# Side-chain edits in a nanobody designed against a DUF3006 protein

The target was a DUF3006 domain-containing protein from Coriobacteriales, and the sequence used may represent only one domain of it. The site consisted of a helical stretch near the C-terminus, mixing hydrophobic and charged side chains, together with neighbouring strands and loops.

Target sequence: MRGIVDRIEEGYAVVEHDDLTFSDIPLRELSPEIAQGDCIHLVDGRWTIDRNRTESRKRHITEKMRQLFRES

Starting nanobody (VHH) sequence: QVQLVETGGGLVQAGGSLRLSCAASGRIDSNIYFAWFRQAPGTEREFVALILSNGYASYADSVKGRFVISRDNDKNMAYLQMNSLKSEDTAIYYCGAMELPSLPSLDSRDRNIYWGQGTQVTVSS

Predicted starting complex, target first:
């Protein structure tokens, strides 16, 4: 099971999953460094930051934003 | 309705430094993302740097290692620290901002893009 952190609220992260559903995951169940935009996946029942996917997604987002700014 | 005002431009000798500021004001209901573009006479507007709301920054190859983008989320400010300036850095620098409800999908139709009026940077040799 995988997800992307949509936002950090008080005590939990709102996570969007691949099936486009949302869940609230308590921050105590996440890495203390968790941030908006981090990709996470379940590994042996624990939510873990997928660092390769997170970095690849950040690169994709910034490239798309450069294009959107350029075209405006 | 977001307004952007750039400050900090001016005349500087090659090798010198300048710090540009971009102040965002008005109603900001979502995450805001800042970019700097520049335009020299007779050229198209060129990407310089951008910074995500979480602080992740991206740079054009021509400025990597010399320019640093940063932001102050409490003040809705973005900054461009420009070091080791060269004559080819001479341009009008424009602050841009993008307002999005979230980052998980850039397919959102609710994005808004704003531009400032620009600030002149002139690097003399």
């Amino acid at each position: 099971m995988r997800g992307i952190v949509d936002r950090i609220e008080e005590g939990y992260a709102v996570v969007e999953h691949d099936d486009l559903t949302f869940s609230d995951i308590p921050l105590r169940e996440l890495s203390p460094e968790i941030a908006q935009g981090d990709c996470i996946h379940l590994v042996d029942g624990r939510w873990t930051i997928d660092r390769n996917r997170t970095e690849s997604r950040k690169r994709h987002i910034t490239e798309k934003m450069r294009q959107l700014f350029r075209e405006s | 309705q977001v307004q952007l005002v750039e400050t900090g431009g001016g005349l500087v000798q090659a090798g010198g430094s300048l710090r540009l500021s971009c102040a965002a004001s008005g109603r900001i209901d979502s995450n805001i993302y800042f970019a700097w573009f520049r335009q020299a006479p007779g050229t198209e507007r060129e990407f310089v740097a951008l910074i995500l709301s979480n602080g992740y920054a991206s740079y054009a190859d021509s400025v990597k290692g010399r320019f640093v983008i940063s932001r102050d989320n409490d003040k809705n400010m973005a900054y461009l620290q420009m070091n080791s300036l060269k004559s080819e850095d001479t341009a009008i620098y424009y602050c841009g901002a993008m307002e999005l409800p979230s980052l998980p999908s850039l397919d959102s139709r609710d994005r808004n893009i704003y531009w400032g009026q620009g600030t002149q940077v002139t690097v003399s040799s």

All structures and binding effects described here were computed, and none was measured. Residues are numbered sequentially along each chain, without an antibody numbering scheme, and belong to the nanobody unless assigned to the target.

In the starting model, all three complementarity-determining regions (CDRs) and several framework residues met the helical stretch, notably target Met65 and Phe69. Each variant was made from, and compared with, the best design at that point, termed the parent sequence.

## 1. Ser58Asp

Ser58, in CDR2, rested against target Thr62. Changing it to aspartate left predicted affinity about the same, and the edit was not kept. Asp58 preserved that contact and added a salt bridge to target Arg66, whose benefit may have been offset by the cost of removing water from the charges.

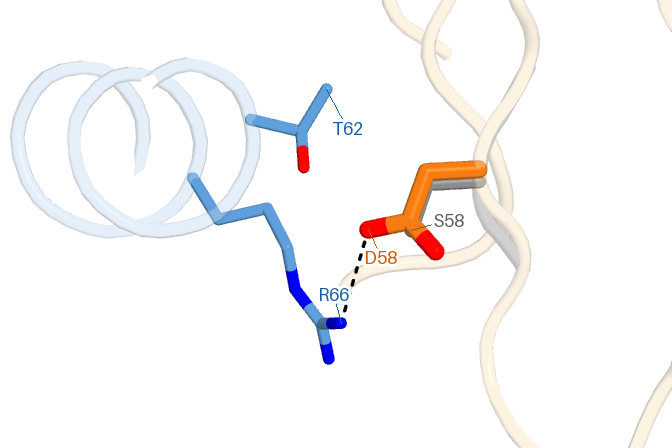
Ser58Asp beside target Thr62 and Arg66, with the old side chain in gray, the new one in orange and target residues in blue. Dashes in these pictures mark polar contacts in a single prediction; only those that persist from model to model count as bonds in the text.

## 2. Asn54Asp

Asn54, also in CDR2, hydrogen-bonded to the backbone of target Gln36. With aspartate here, predicted affinity increased, and the variant became the parent sequence. Asp54 exchanged the hydrogen bond for a salt bridge to target Lys58, while binder Leu50 moved its contact from target Arg66 to Phe69. Charge pairing with the lysine was the likeliest source of the gain.

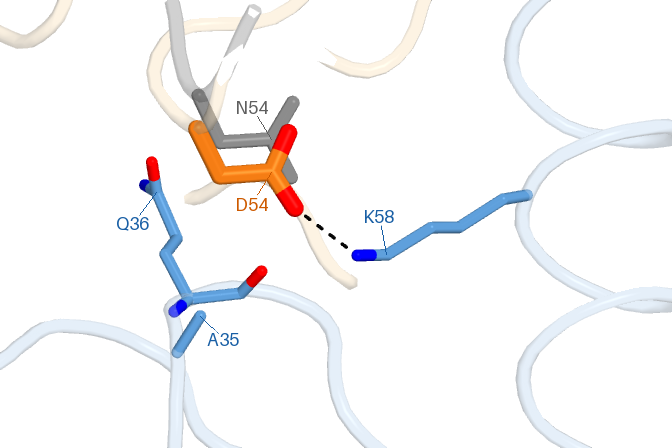
Asn54Asp with target Ala35, Gln36 and Lys58.

## 3. Ser53Glu + Pro104Ser

Ser53 in CDR2 grazed target Gln36, and Pro104 in CDR3 lay against target Ile4, its backbone hydrogen-bonded to target Arg57. The variant performed much like the parent sequence in silico and was set aside. Glu53 stayed peripheral, and Ser104 traded the proline's contacts for a hydrogen bond to target Asp6. Binder Leu106 reached target Leu68, but binder Asp54 approached the similarly charged target Asp38, so gains and losses may have cancelled.

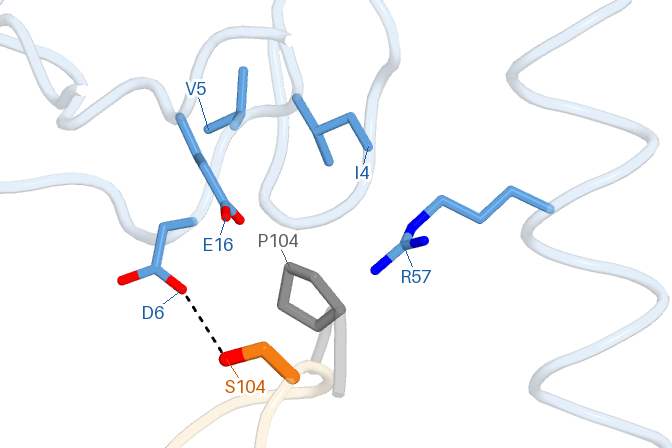
Pro104Ser with target Ile4, Val5, Asp6, Glu16 and Arg57.

## 4. Leu52Glu + Gly96Arg + Pro104Asp

Leu52 in CDR2 covered target Thr62 and Met65. In CDR3, Gly96 lay just within reach of target Phe69, and Pro104 met target Ile4 and Arg57. Predicted affinity decreased sharply, and the edits were discarded. The complex could not be modelled reliably. Placing charges against hydrophobic surfaces was a plausible cause, although no single edit could be blamed.

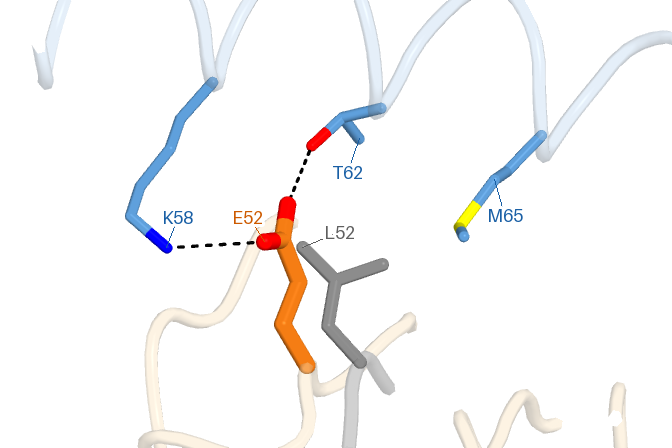
Leu52Glu with target Lys58, Thr62 and Met65.

## 5. Asn112Lys

Asn112 in CDR3 made no lasting contact with the target. Lysine was expected to leave affinity essentially unchanged, so the parent sequence stood. The longer side chain found no partner either, which probably explained the indifference.

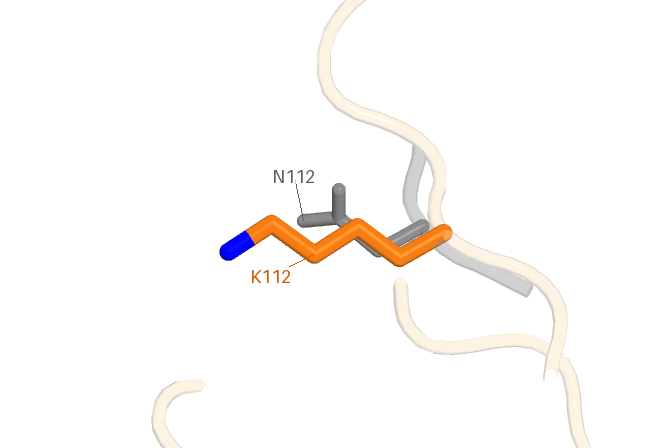
Asn112Lys, with no target residue near enough to draw.

## 6. Ser58Asp + Pro104Ala + Ser105Gly

Ser58 touched target Thr62, Pro104 engaged target Ile4 and Arg57, and its CDR3 neighbour Ser105 brushed that same arginine. This variant outperformed the parent sequence in silico, and all three edits were carried forward.

Asp58 again paired with target Arg66, the Ala104 backbone hydrogen-bonded to target Asp6, and Gly105 had no stable contact. Binder Asn31 and the Leu100 backbone gained hydrogen bonds to target Gln36, although binder Asp54 drew near target Asp38. Since Ser58Asp alone had been neutral, a more flexible CDR3 may have settled into a better fit, but neither loop edit was tested separately.

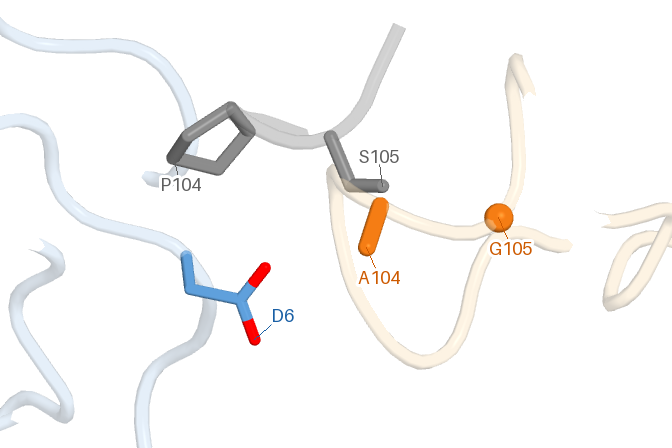
Pro104Ala + Ser105Gly with target Asp6, the old binder laid onto the new pose.

## 7. Tyr59Phe

Tyr59 in CDR2 made only glancing contact with target Arg66. Removing its hydroxyl had no clear effect on predicted affinity, and the edit was not adopted. Phe59 was equally marginal, suggesting that the hydroxyl contributed little.

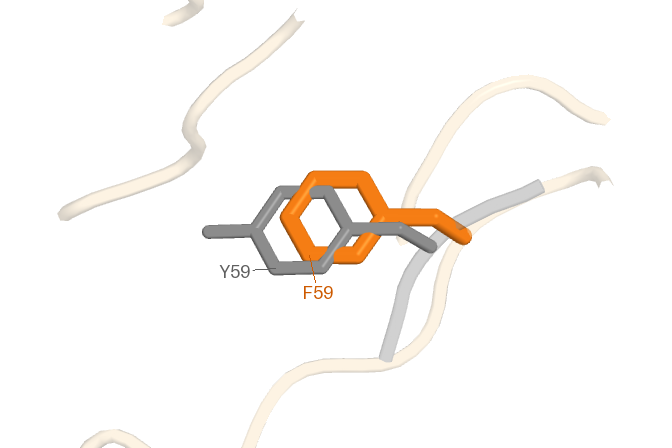
Tyr59Phe, with no target residue close enough to be shown.

## 8. Tyr56Gly + Arg111Ser

Tyr56 in CDR2 lay across target Glu55, Lys58 and Thr62 and hydrogen-bonded to the glutamate, while Arg111 in CDR3 leaned on target Leu68. Together the edits were expected to reduce affinity greatly, and they were dropped. Gly56 lost the tyrosine's contacts, and Ser111 only skimmed target Lys64 and Leu68. The nanobody shifted, parting Phe37 from target Arg70 and binder Leu50 from target Phe69. Either truncation could have removed support for the original orientation.

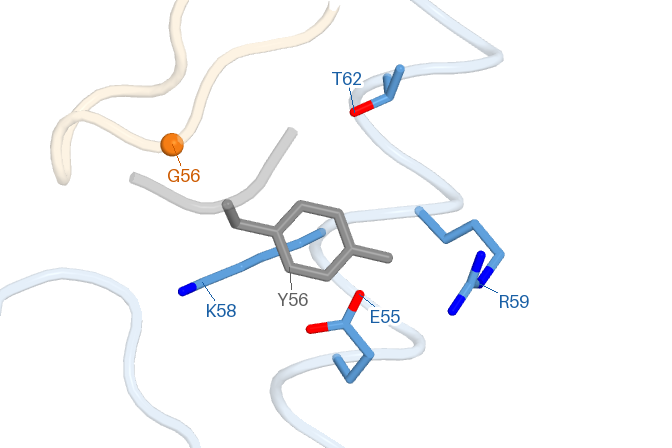
Tyr56Gly with target Glu55, Lys58, Arg59 and Thr62.

## 9. Tyr33Lys + Tyr56Gln + Leu106Met

Tyr33 in CDR1 hydrogen-bonded to target Gln36 and touched target Met65. Tyr56 spanned target Glu55, Lys58 and Thr62, and Leu106 in CDR3 sat against target Ile61 and Met65. The variant underperformed severely in silico and was rejected. No dependable binding geometry emerged. The loss of two aromatic rings from the helix face may have been responsible, though the edits could not be separated.

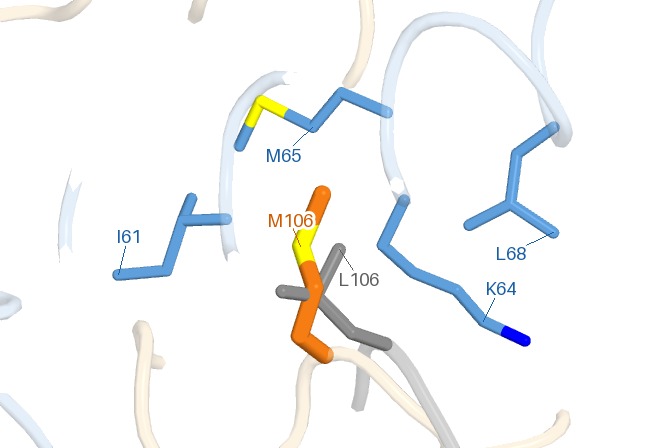
Leu106Met with target Ile61, Lys64, Met65 and Leu68, the variant laid onto the earlier design's pose.

## 10. Pro101Ser

Pro101 in CDR3 lay at the fringe of target Arg7 and Gln36. Predicted affinity decreased with serine, so proline was retained. Ser101 remained peripheral, but the backbone of neighbouring Leu100 lost its hydrogen bond to target Gln36. The proline probably served to hold the loop in shape.

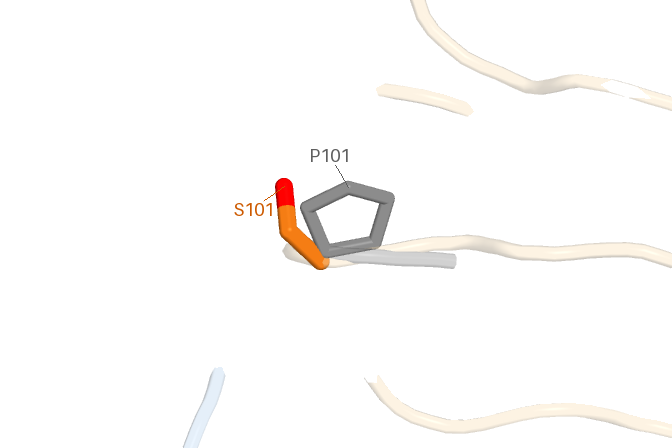
Pro101Ser, with no target residue within drawing distance.

## 11. Tyr33His + Asp107Gly + Ile113Val

Tyr33 contacted target Gln36 and Met65. In CDR3, Asp107 grazed target Lys64, and Ile113 pressed against target Leu68, Phe69 and Ser72. Predicted affinity held roughly steady, leaving the parent sequence in place. His33 reproduced the tyrosine's contacts, suggesting that another polar ring could serve. Val113 no longer reached target Leu68 and binder Leu106 left target Met65, while binder Asp54 gained contact with target Ala35.

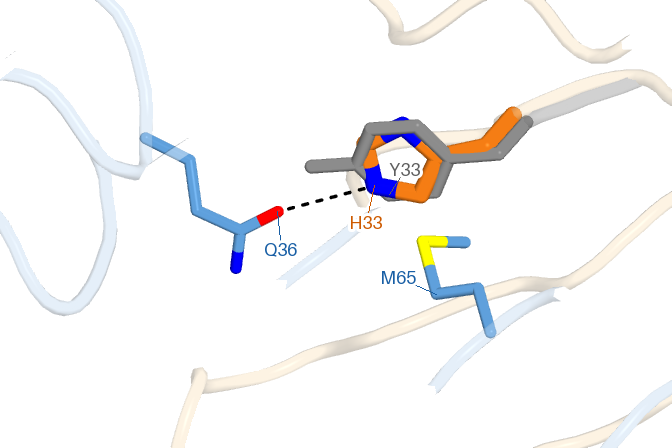
Tyr33His with target Gln36 and Met65.

## 12. Asn31Pro + Asp58Ser

Asn31 in CDR1 hydrogen-bonded to target Gln36, and Asp58 touched target Thr62 while pairing with target Arg66. The two edits were expected to enhance affinity, and this variant became the parent sequence. Pro31 nestled against target Gln36, and the restored Ser58 kept target Thr62 without the salt bridge. Proline may have usefully stiffened CDR1, given the earlier indifference at position 58, but it was not tested alone.

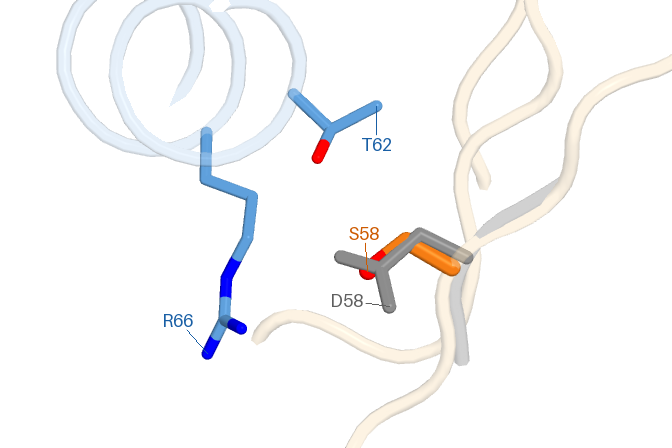
Asp58Ser with target Thr62 and Arg66.

## 13. Ser58Asp + Asp107Leu + Arg111Tyr

Ser58 adjoined target Thr62, Asp107 lightly touched target Lys64, and Arg111 rested on target Leu68. A large decrease in predicted affinity followed, and no edit was kept. In a displaced complex, Asp58 paired with target Arg66 but left target Thr62, while Leu107 and Tyr111 merely brushed target Leu20 and Lys64, respectively. Binder Phe37 and Leu50 lost their respective contacts with target Arg70 and Phe69. Because Asp58 had been tolerated before, suspicion fell on the CDR3 edits.

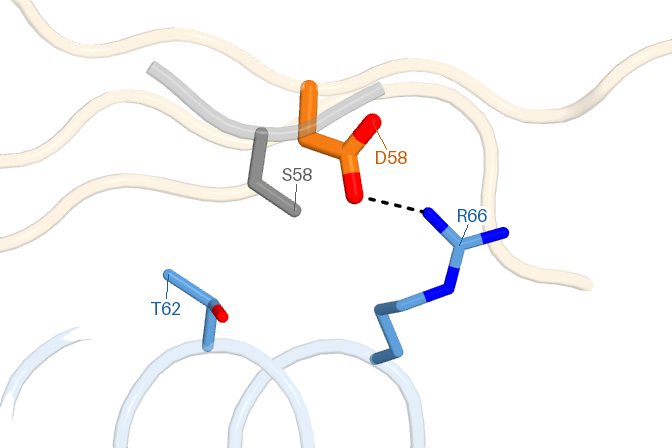
Ser58Asp with target Thr62 and Arg66.

## 14. Ser53Gln + Arg111Tyr

Ser53 by now had no persistent partner, whereas Arg111 still lay on target Leu68. In silico, the variant underperformed by a wide margin and was discarded. Gln53 reached target Gln36, Tyr111 covered target Lys64 and Leu68, and CDR3 gained hydrogen bonds to target Glu16 and Arg57. However, binder Phe37, Leu50 and Leu52 separated from target Arg70, Phe69 and Thr62, respectively. The new contacts apparently could not replace this packing along the helix.

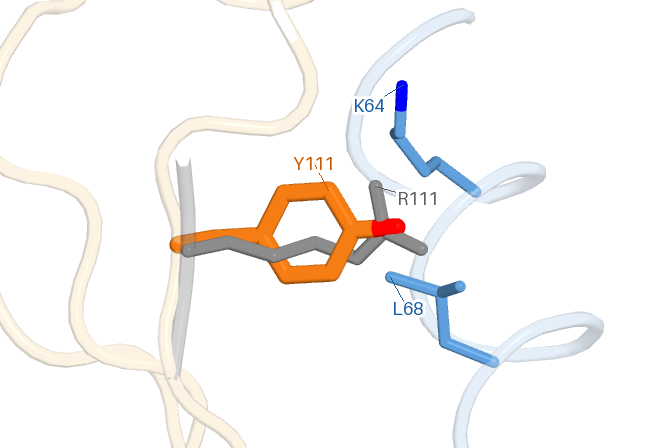
Arg111Tyr with target Lys64 and Leu68, the old binder superimposed on the new pose.

## 15. Leu52Ile + Ser102Ala + Leu106Phe

Leu52 fitted among target Lys58, Ile61, Thr62 and Met65. In CDR3, Ser102 skirted target Asp6, Arg7 and Gln36, and Leu106 met target Ile61 and Met65. These edits were expected to reduce affinity substantially and were not retained.

Ile52 kept only target Lys58 and Met65, Ala102 stayed marginal, and Phe106 added target Lys64. Despite new contacts elsewhere, binder Pro31 and Leu100 lost their interactions with target Gln36, and binder Ser58 left target Thr62. Altered branching at position 52 or extra bulk at 106 may have spoiled a close fit, even though both remained hydrophobic.

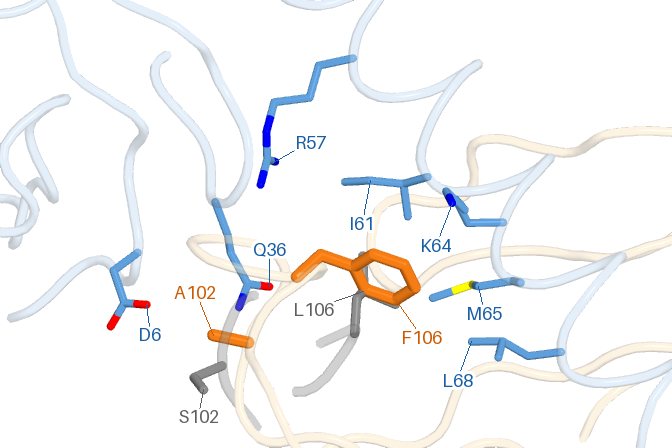
Leu106Phe + Ser102Ala with target Asp6, Gln36, Arg57, Ile61, Lys64, Met65 and Leu68.

## 16. Ser30Gly + Ser53Gln + Ser58Asp

Neither Ser30 in CDR1 nor Ser53 consistently touched the target, while Ser58 contacted target Thr62. The variant roughly matched the parent sequence in silico and did not replace it. The salt bridge to target Arg66 returned and binder Ser102 hydrogen-bonded to target Asp6, but binder Tyr56 lost its hold on target Glu55, perhaps balancing those gains.

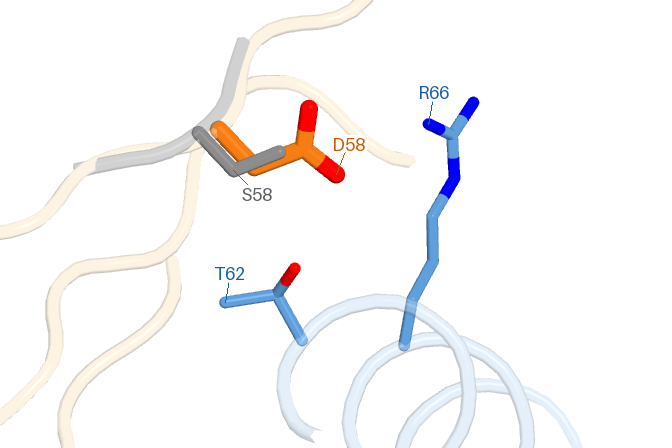
Ser58Asp beside target Thr62 and Arg66.

## 17. Arg111Tyr

Arg111, which lay against target Leu68, was here edited alone. Predicted affinity decreased steeply, and arginine stayed. Tyr111 contacted target Lys64 and Leu68, but the nanobody moved, pulling Leu50 from target Phe69 and binder Leu52 from target Thr62 and Met65. This edit could therefore account for the losses in variants 13 and 14. Arginine's long, flexible, charged side chain may have supported an orientation that neither a rigid ring nor, possibly, the short serine of variant 8 could maintain.

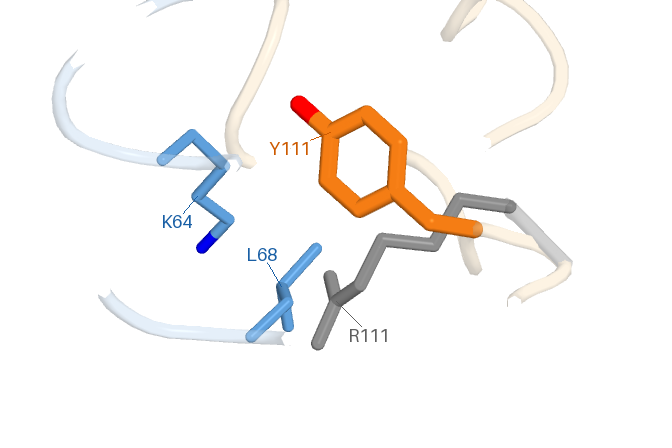
Arg111Tyr with target Lys64 and Leu68, the old binder laid onto the new pose.

## 18. Ile32Leu

Ile32 in CDR1 had no regular contact with the target. Leucine made little difference to predicted affinity and was not adopted. It also stayed clear of the target, and neighbouring Pro31 lost its contact with target Gln36 at no apparent cost.

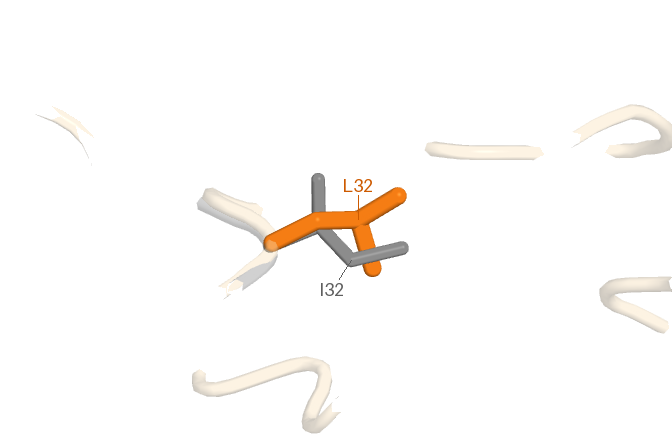
Ile32Leu, with no target residue near enough to appear.

## The final design and what the predictions favored

Variant 12 was the best design overall. It differed from the start by Asn31Pro + Asn54Asp + Pro104Ala + Ser105Gly and far outperformed it in silico, with a confidently modelled interface.

Final sequence: QVQLVETGGGLVQAGGSLRLSCAASGRIDSPIYFAWFRQAPGTEREFVALILSDGYASYADSVKGRFVISRDNDKNMAYLQMNSLKSEDTAIYYCGAMELPSLAGLDSRDRNIYWGQGTQVTVSS

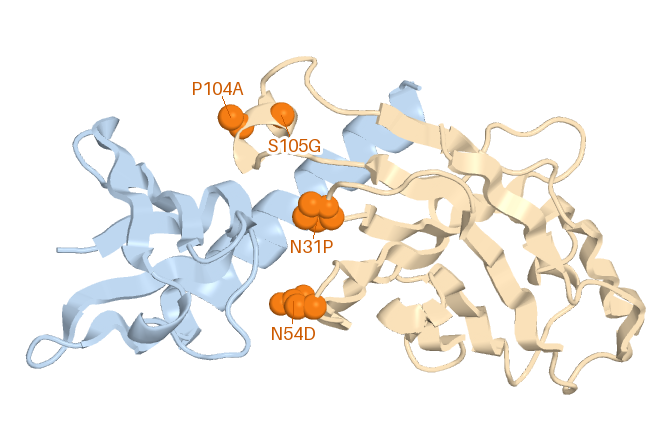
The whole final complex, with the target in pale blue, the binder in pale orange and side chains that differ from the start as orange spheres.

The predictions favored a closely fitted hydrophobic surface over target Ile61, Met65, Leu68 and Phe69. The binder supplied it through Ala35, Phe37, Leu50, Leu52, Met98, Leu106, Ile113 and Trp115. Around this core, the preferred designs had aspartate at position 54 for target Lys58, tyrosine at 56 along the helix, arginine at 111 against target Leu68, and a hydrogen-bonding ring at 33 for target Gln36 and Met65.

In the loops, the models favored prolines at positions 31 and 101 and small residues at 104 and 105. In that arrangement, binder Leu103 lay among target Ile4, Gln36, Gly37 and Ile61, and the CDR3 backbone hydrogen-bonded to target Asp6 and Gln36. A salt bridge to target Arg66 offered no evident advantage.

The clearest edits to avoid were Arg111Tyr and Pro101Ser, each unfavorable in silico on its own. On the less direct evidence of combined edits, the predictions also disfavored adding charges to the hydrophobic core, removing the ring of binder Tyr56, and reshaping binder Leu52 and Leu106.